Side-chain mutations in a minibinder against pyrophosphatase PpaX

The target is the pyrophosphatase PpaX from Bacillota.

Target sequence: MQLKGFIFDLDGTLLNTLPVCYTGFRKVLLKFLGREYSDQEIAALFGPSEEGVFKKVLPDRWEEGLQSYLEEYDQAHAEFAEPFPGIEDALELLLQRGIKLAIVSGKGPGSMSISLRHSGLSRYFELVITGSEQGADKPKHIKEILHAWDFSPLEVAYIGDTAYDIIAAKNVGTFSVGAVWANTAQIQRVIDLKPSICFTNVDSFRQWIEQLR

Starting binder sequence: LENFDFEDVGDARFDPDLNRRLARVAVELGDLDGARRLKSYFERVYERLGPIAKIFMEVFIAMAEVIVIRLEAAQ

Here is the predicted structure of the unmutated complex.
């Protein structure tokens, strides 16, 4: 097996940004709806991009909600600006080996732009596909990247930290990598889906890349 | 990309689906001249956008920059 492309999820895989997402949603929902949402209530809103979330919960003011969210996201992101330790070394090693890199995420374009600005990761990825108000639609977006690269699914890895990431990779037929090194990772749910390989720390992931043909 | 008018920024609107498709075609075709024109097009659109839409546009400019760099390295 020769992997020619790596497609990454962002939140919880490259960046520890789920806390930033929770902070942003919590503050905006308090401001616009006057109540403090729990993490469970916020997590129940996930699926669509931030635009989609605010169209659902603030239909008459969703643009204001989105604008406020992006401001809060940007402010809170400063504490989580750095990628997980070792991620940039892994990305550089992949590029040195001629492997193409892309991101597929459920995030909207605005929050993606903010995260890439804070982290400096944009320089690694020739394709970045964001979610929409309709949903993350990761299998479709992974297939779009396969087409642009002219690679078979067997030549590409999808790397993510959630059960949905593993399911999406398997649906498309890519090599599935469980990246369960964040405190927020769905470790047991990912393991139960039997990804092609799973890593609990970035250093083990990087060492595996060193051994690829 | 030959069929896309990079000079017509029109009503400088943010269209993420179009921008994503243009970036994918640039990667698919490996067209260095097209990728350079796409980058310039995204930058011109960016300059006409309001502050929030500028943020949305940054990811597409970043993609175009990387595509150009990768295609230059392959020449």
């Amino acid at each position: 097996m020769q992997l020619k492309g790596f497609i990454f999820d962002l939140d919880g895989t490259l960046l520890n940004t789920l806390p930033v997402c929770y902070t942003g949603f919590r503050k905006v929902l308090l401001k616009f709806l006057g109540r403090e949402y729990s993490d469970q209530e916020i997590a129940a809103l996930f699926g669509p991009s931030e635009e989609g979330v605010f169209k659902k919960v603030l239909p008459d003011r969703w643009e204001e909600g989105l604008q406020s969210y992006l401001e809060e996201y940007d402010q809170a992101h400063a504490e989580f600006a750095e990628p997980f330790p070792g991620i940039e070394d892994a990305l550089e090693l992949l590029l040195q080996r001629g492997i193409k890199l892309a991101i597929v995420s459920g995030k909207g374009p605005g929050s993606m732009s903010i995260s890439l600005r804070h982290s400096g990761l944009s320089r690694y990825f020739e394709l970045v596909i964001t979610g929409s108000e309709q949903g993350a639609d990761k299998p479709k977006h992974i297939k779009e990247i396969l087409h642009a690269w002219d690679f078979s699914p067997l030549e590409v890895a999808y790397i993510g930290d959630t059960a949905y990431d593993i399911i999406a990779a398997k649906n498309v037929g890519t090599f599935s990598v469980g990246a369960v090194w964040a405190n927020t990772a769905q470790i047991q749910r990912v393991i139960d889906l039997k990804p092609s390989i799973c890593f609990t720390n970035v250093d083990s992931f990087r060492q595996w890349i060193e051994q690829l043909r | 990309l030959e069929n896309f008018d990079f000079e017509d920024v029109g009503d400088a609107r943010f269209d993420p689906d179009l921008n994503r498709r243009l970036a994918r075609v640039a990667v698919e075709l490996g067209d260095l001249d097209g990728a350079r024109r796409l980058k310039s097009y995204f930058e011109r659109v960016y300059e006409r956008l309001g502050p929030i839409a500028k943020i949305f546009m940054e990811v597409f400019i970043a993609m175009a920059e990387v595509i150009v760099i990768r295609l230059e390295a392959a020449q």

Structures and outcomes alike are computed, so each verdict rests on a prediction and not on a laboratory measurement.

V27K scores far below the starting design, which serves as the reference, meaning the best design so far. In the binder's first helix, V27 rests against target L127 and A148. With lysine there, no reliable complex is predicted, probably because a long, charged side chain suits this nonpolar spot badly. A mutation is carried forward only if it beats the reference.

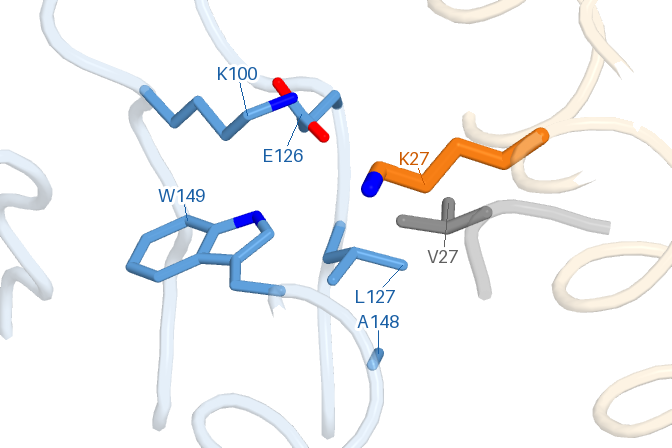
V27K near target E126, L127 and A148, with the old side chain gray, the new one orange and target residues blue. These views use one predicted model apiece and draw its polar contacts as dashes; some don't hold up in repeat predictions, and the text doesn't count them.

V27F is a much poorer predicted binder than the reference and has no dependable placement on the target. Phenylalanine keeps the position hydrophobic, so the result suggests that the space beside target L127 and A148 also limits size.

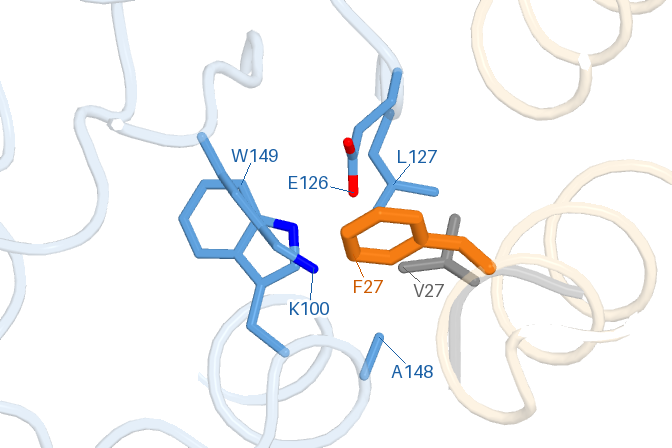
V27F laid onto the reference pose, near target L127, A148 and W149.

E28Y is computed to be strongly unfavorable. Binder E28, also in the first helix, hydrogen-bonds to target H147 and touches A148. Tyrosine leaves the binding mode uncertain, perhaps because its rigid ring cannot reproduce that polar contact.

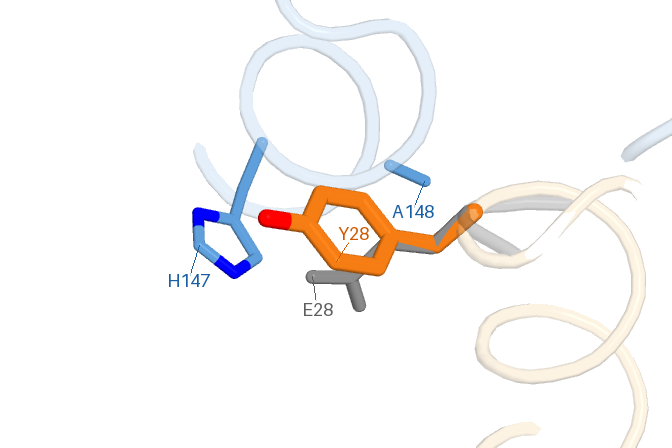
E28Y laid onto the reference pose, beside target H147 and A148.

V59Q, in the binder's third helix, scores far below the reference. Valine lies against target V128 while its backbone hydrogen-bonds to target S113. The glutamine design does not dock convincingly, and a likely cost is burying a longer, polar side chain where a compact nonpolar one fits.

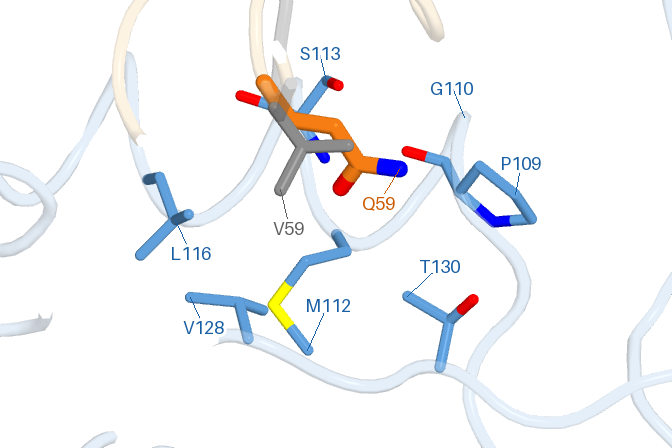
V59Q laid onto the reference pose, among target M112, S113 and V128.

M63E gives a much poorer predicted binder. One turn further along that helix, M63 covers target L127 and V128. Glutamate would have to shed water to sit against these uncharged residues, which may explain why no trustworthy complex emerges.

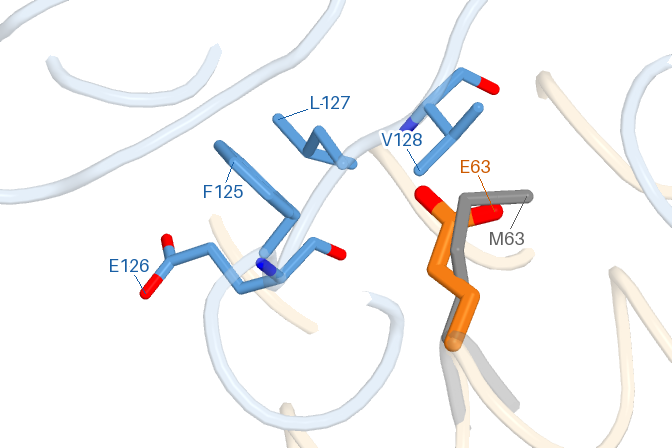
M63E laid onto the reference pose, facing target E126, L127 and V128.

With E28W, the design falls far below the reference and its position on the target is unresolved. Tryptophan removes the carboxylate that pairs with target H147 and, like tyrosine, may be too bulky and stiff for the site.

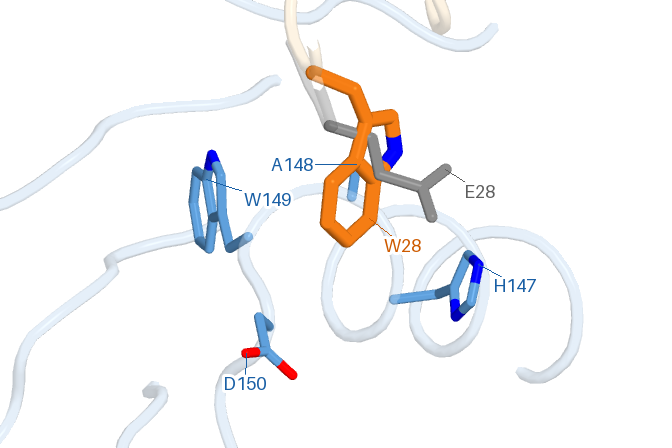
E28W beside target H147, A148, W149 and D150.

A23K is computed to be highly unfavorable. Binder A23, in the first helix, only grazes target L127, yet lysine leaves no credible bound arrangement. A residue with little contact may still matter by being small, since a longer replacement needs somewhere to go.

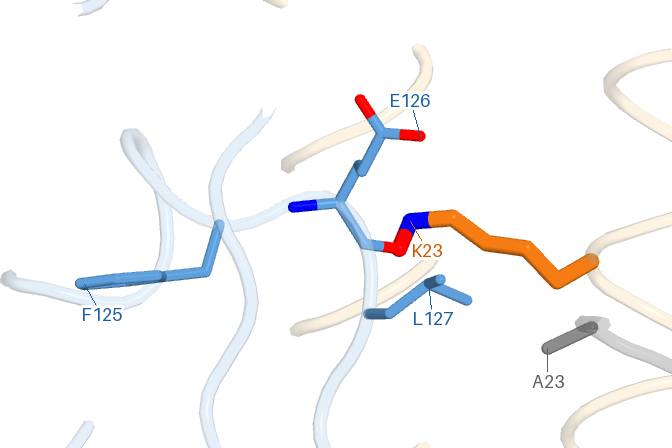
A23K near target F125, E126 and L127.

V66E scores far below the reference. From the third helix, V66 nestles against target R123, F125 and E126, whereas the mutant cannot be placed reliably. Glutamate might in principle pair with the arginine, but lost nonpolar packing and repulsion from target E126 plausibly outweigh that.

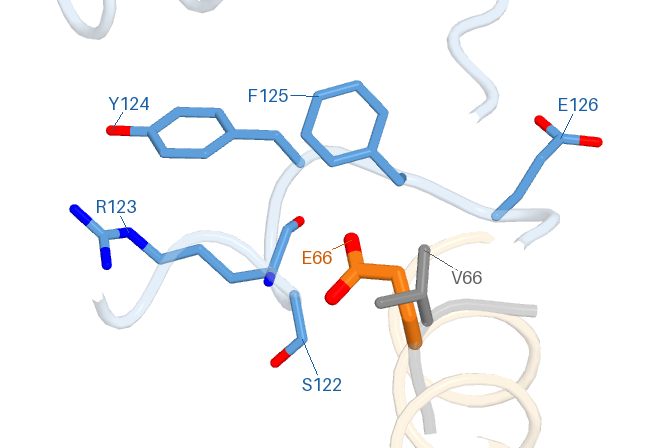
V66E beside target R123, F125 and E126.

I55W is a poorer predicted binder than the reference. Isoleucine, in the third helix, sits against target G110. Tryptophan instead reaches target L70, E71 and I114, keeping the backbone hydrogen bond to S113. Its neighbors change too: binder F56 loses target L70, and binder V59 trades its hydrogen bond to target S113 for packing against M112 and S113. The large ring seems to gain its contacts at the expense of the surrounding fit.

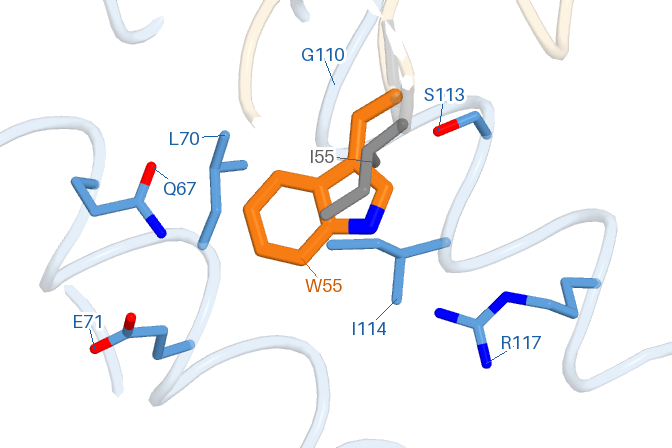
I55W among target L70, E71, G110, S113 and I114.

E28H is computed to be strongly unfavorable, with no well-defined complex. Histidine can form hydrogen bonds, but apparently cannot stand in for glutamate at target H147. Together with tyrosine and tryptophan, it suggests that rings suit this position poorly.

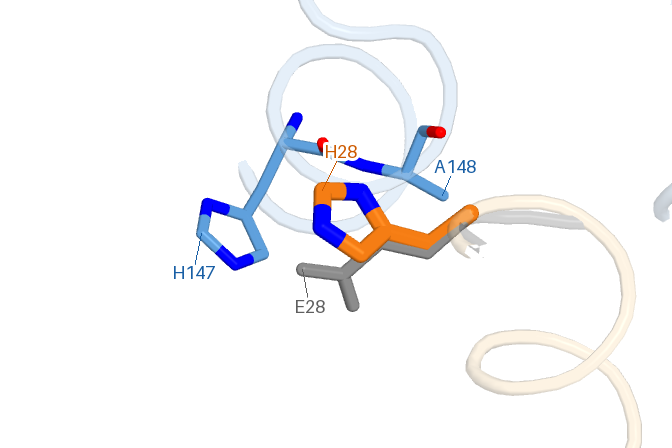
E28H laid onto the reference pose, next to target H147 and A148.

M63Y scores far below the reference, which is still the starting design, and its docking is uncertain. Flexible methionine can mold itself to target L127 and V128. A rigid ring with a polar tip presumably cannot, so both shape and polarity appear to matter here.

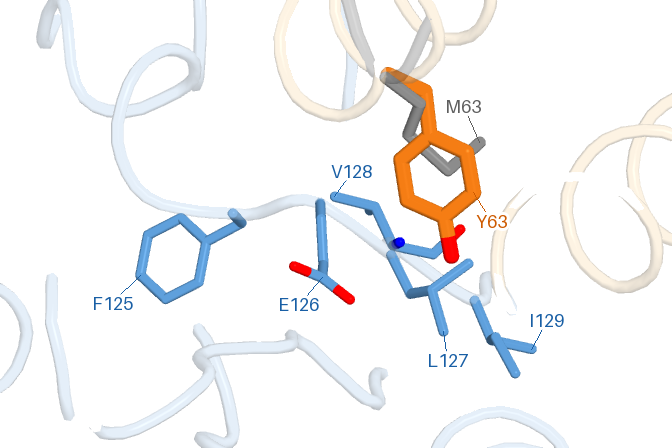
M63Y laid onto the reference pose, near target L127, V128 and I129.

F56Q is a much better predicted binder and becomes the new reference. Phenylalanine, in the third helix, contacts target L66, L70, P109 and G110. Glutamine keeps only P109 and G110, while binder V59 gains packing against target P109 and M112. One reading is that removing the ring lets the helix settle more snugly. A side chain that touches more of the target is not necessarily better for the whole interface.

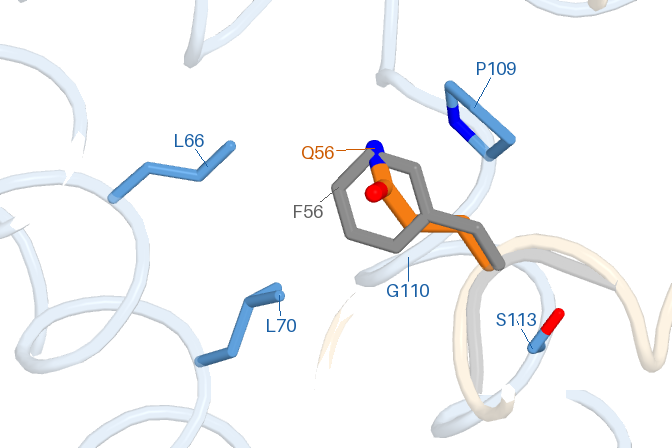
F56Q with target L66, L70, P109 and G110.

G34Y, added to F56Q, scores above the reference and is carried forward. The position lies in the binder's second helix, where neither glycine nor tyrosine makes a consistent contact with the target, so the contacts do not explain the gain. Replacing a flexible glycine might steady the helix, but that is conjecture.

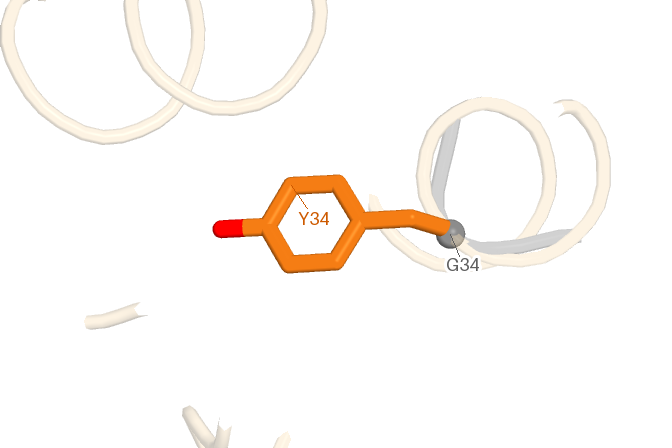
G34Y, with no target residue close enough to be drawn.

V59F is computed to be very unfavorable against the G34Y/F56Q reference. Valine now fits among target P109, M112 and V128, with its backbone bonded to target S113. Phenylalanine yields no reliable complex. As with glutamine, the side chain is probably too large for this enclosed site.

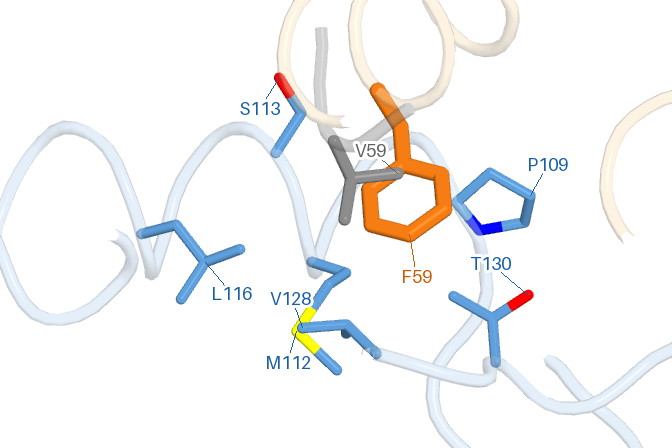
V59F among target P109, M112, S113 and V128.

E28R scores about level with the reference and is not kept. Glutamate hydrogen-bonds to target H147, while arginine bonds to that residue's backbone, touches target A148 and D150, and forms a salt bridge with D150. Either charge thus seems acceptable on a flexible polar side chain, although the ring-bearing residues were tried on an earlier reference.

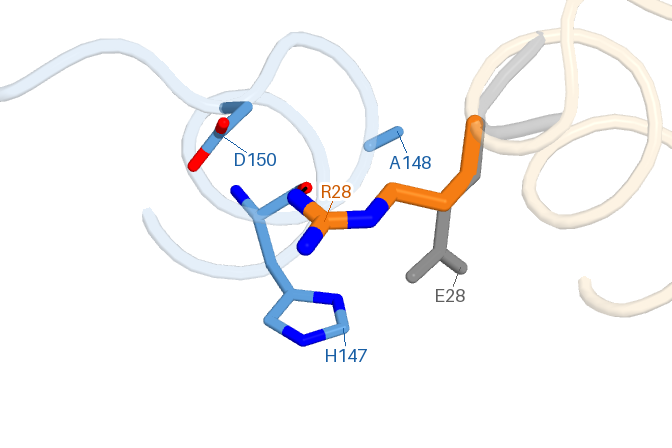
E28R beside target H147, A148 and D150.

V27M makes a far poorer predicted binder. Valine in this reference touches target E126, L127 and A148. Methionine loses A148, and binder R70 also loses its contact with target L95. Lysine, phenylalanine and methionine differ chemically but are all larger than valine, which points to a tight limit on size.

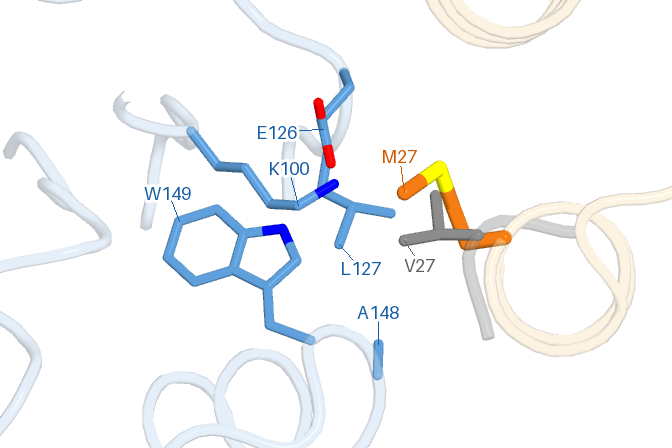
V27M near target E126, L127 and A148.

A23S is computed to be roughly neutral, so alanine stays. Serine, like alanine, just brushes target L127. Set beside the lysine result, this suggests that the position tolerates some polarity as long as the side chain is small.

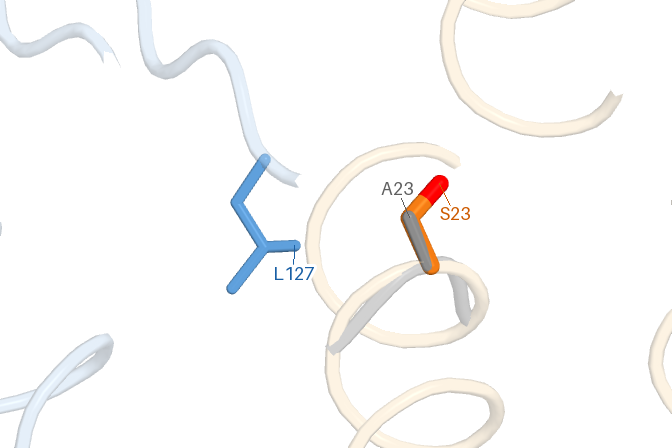
A23S next to target L127.

R70E scores far below the reference. In the third helix, R70 leans on target L95, hydrogen-bonds to the backbone of target R123 and Y124, and forms a salt bridge with target E126. Glutamate cannot donate those hydrogen bonds and would face a like charge, which probably accounts for the lack of a convincing complex.

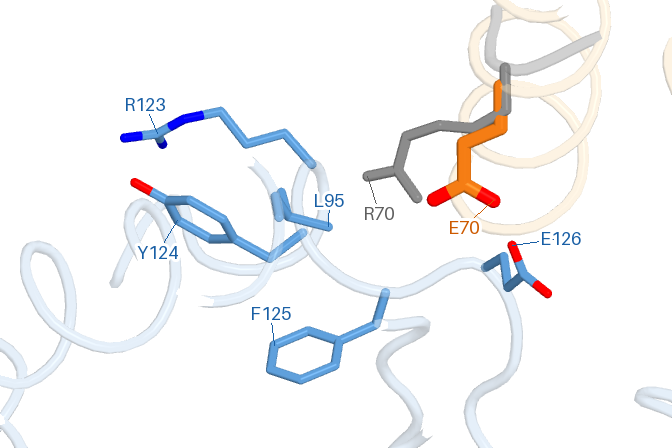
R70E laid onto the reference pose, near target L95, R123, Y124 and E126.

The best design of the series is G34Y/F56Q, a far better predicted binder than the start, with a confidently modelled interface.

Final binder sequence: LENFDFEDVGDARFDPDLNRRLARVAVELGDLDYARRLKSYFERVYERLGPIAKIQMEVFIAMAEVIVIRLEAAQ

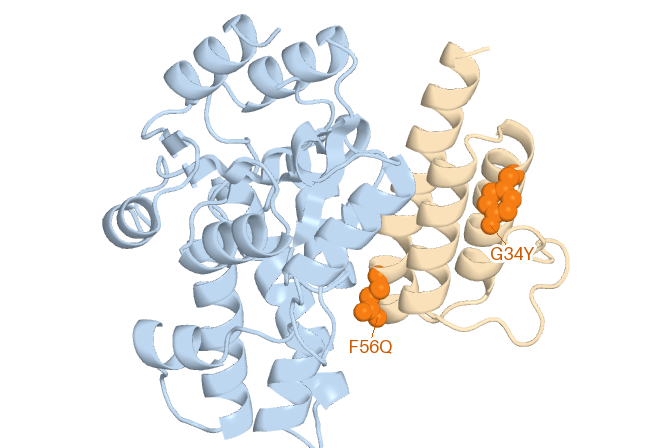
The whole final complex, with the target pale blue, the binder pale orange and the side chains of G34Y/F56Q as orange spheres.

Against this target, the predictions favor a closely fitted nonpolar center. Binder positions 27 and 59 do best with compact valines, the first against target L127 and A148 and the second against target P109, M112 and V128. Flexible methionine suits position 63, over target L127 and V128, and valine suits 66, beside target F125. At the edge, arginine is favored at binder position 70, where it meets target E126 and the nearby backbone. Binder R20 and R24 form modelled salt bridges with target E144, as does binder E58 with target R117, though no mutation tests them.

Elsewhere on the binder, the predictions prefer a small residue at 23, a flexible polar one at 28, isoleucine over tryptophan at 55, glutamine over phenylalanine at 56 and, away from the interface, tyrosine over glycine at 34. They argue against enlarging 27 or 59, placing rings at 28 or 63, introducing charge into the nonpolar center, and reversing the charge at 70.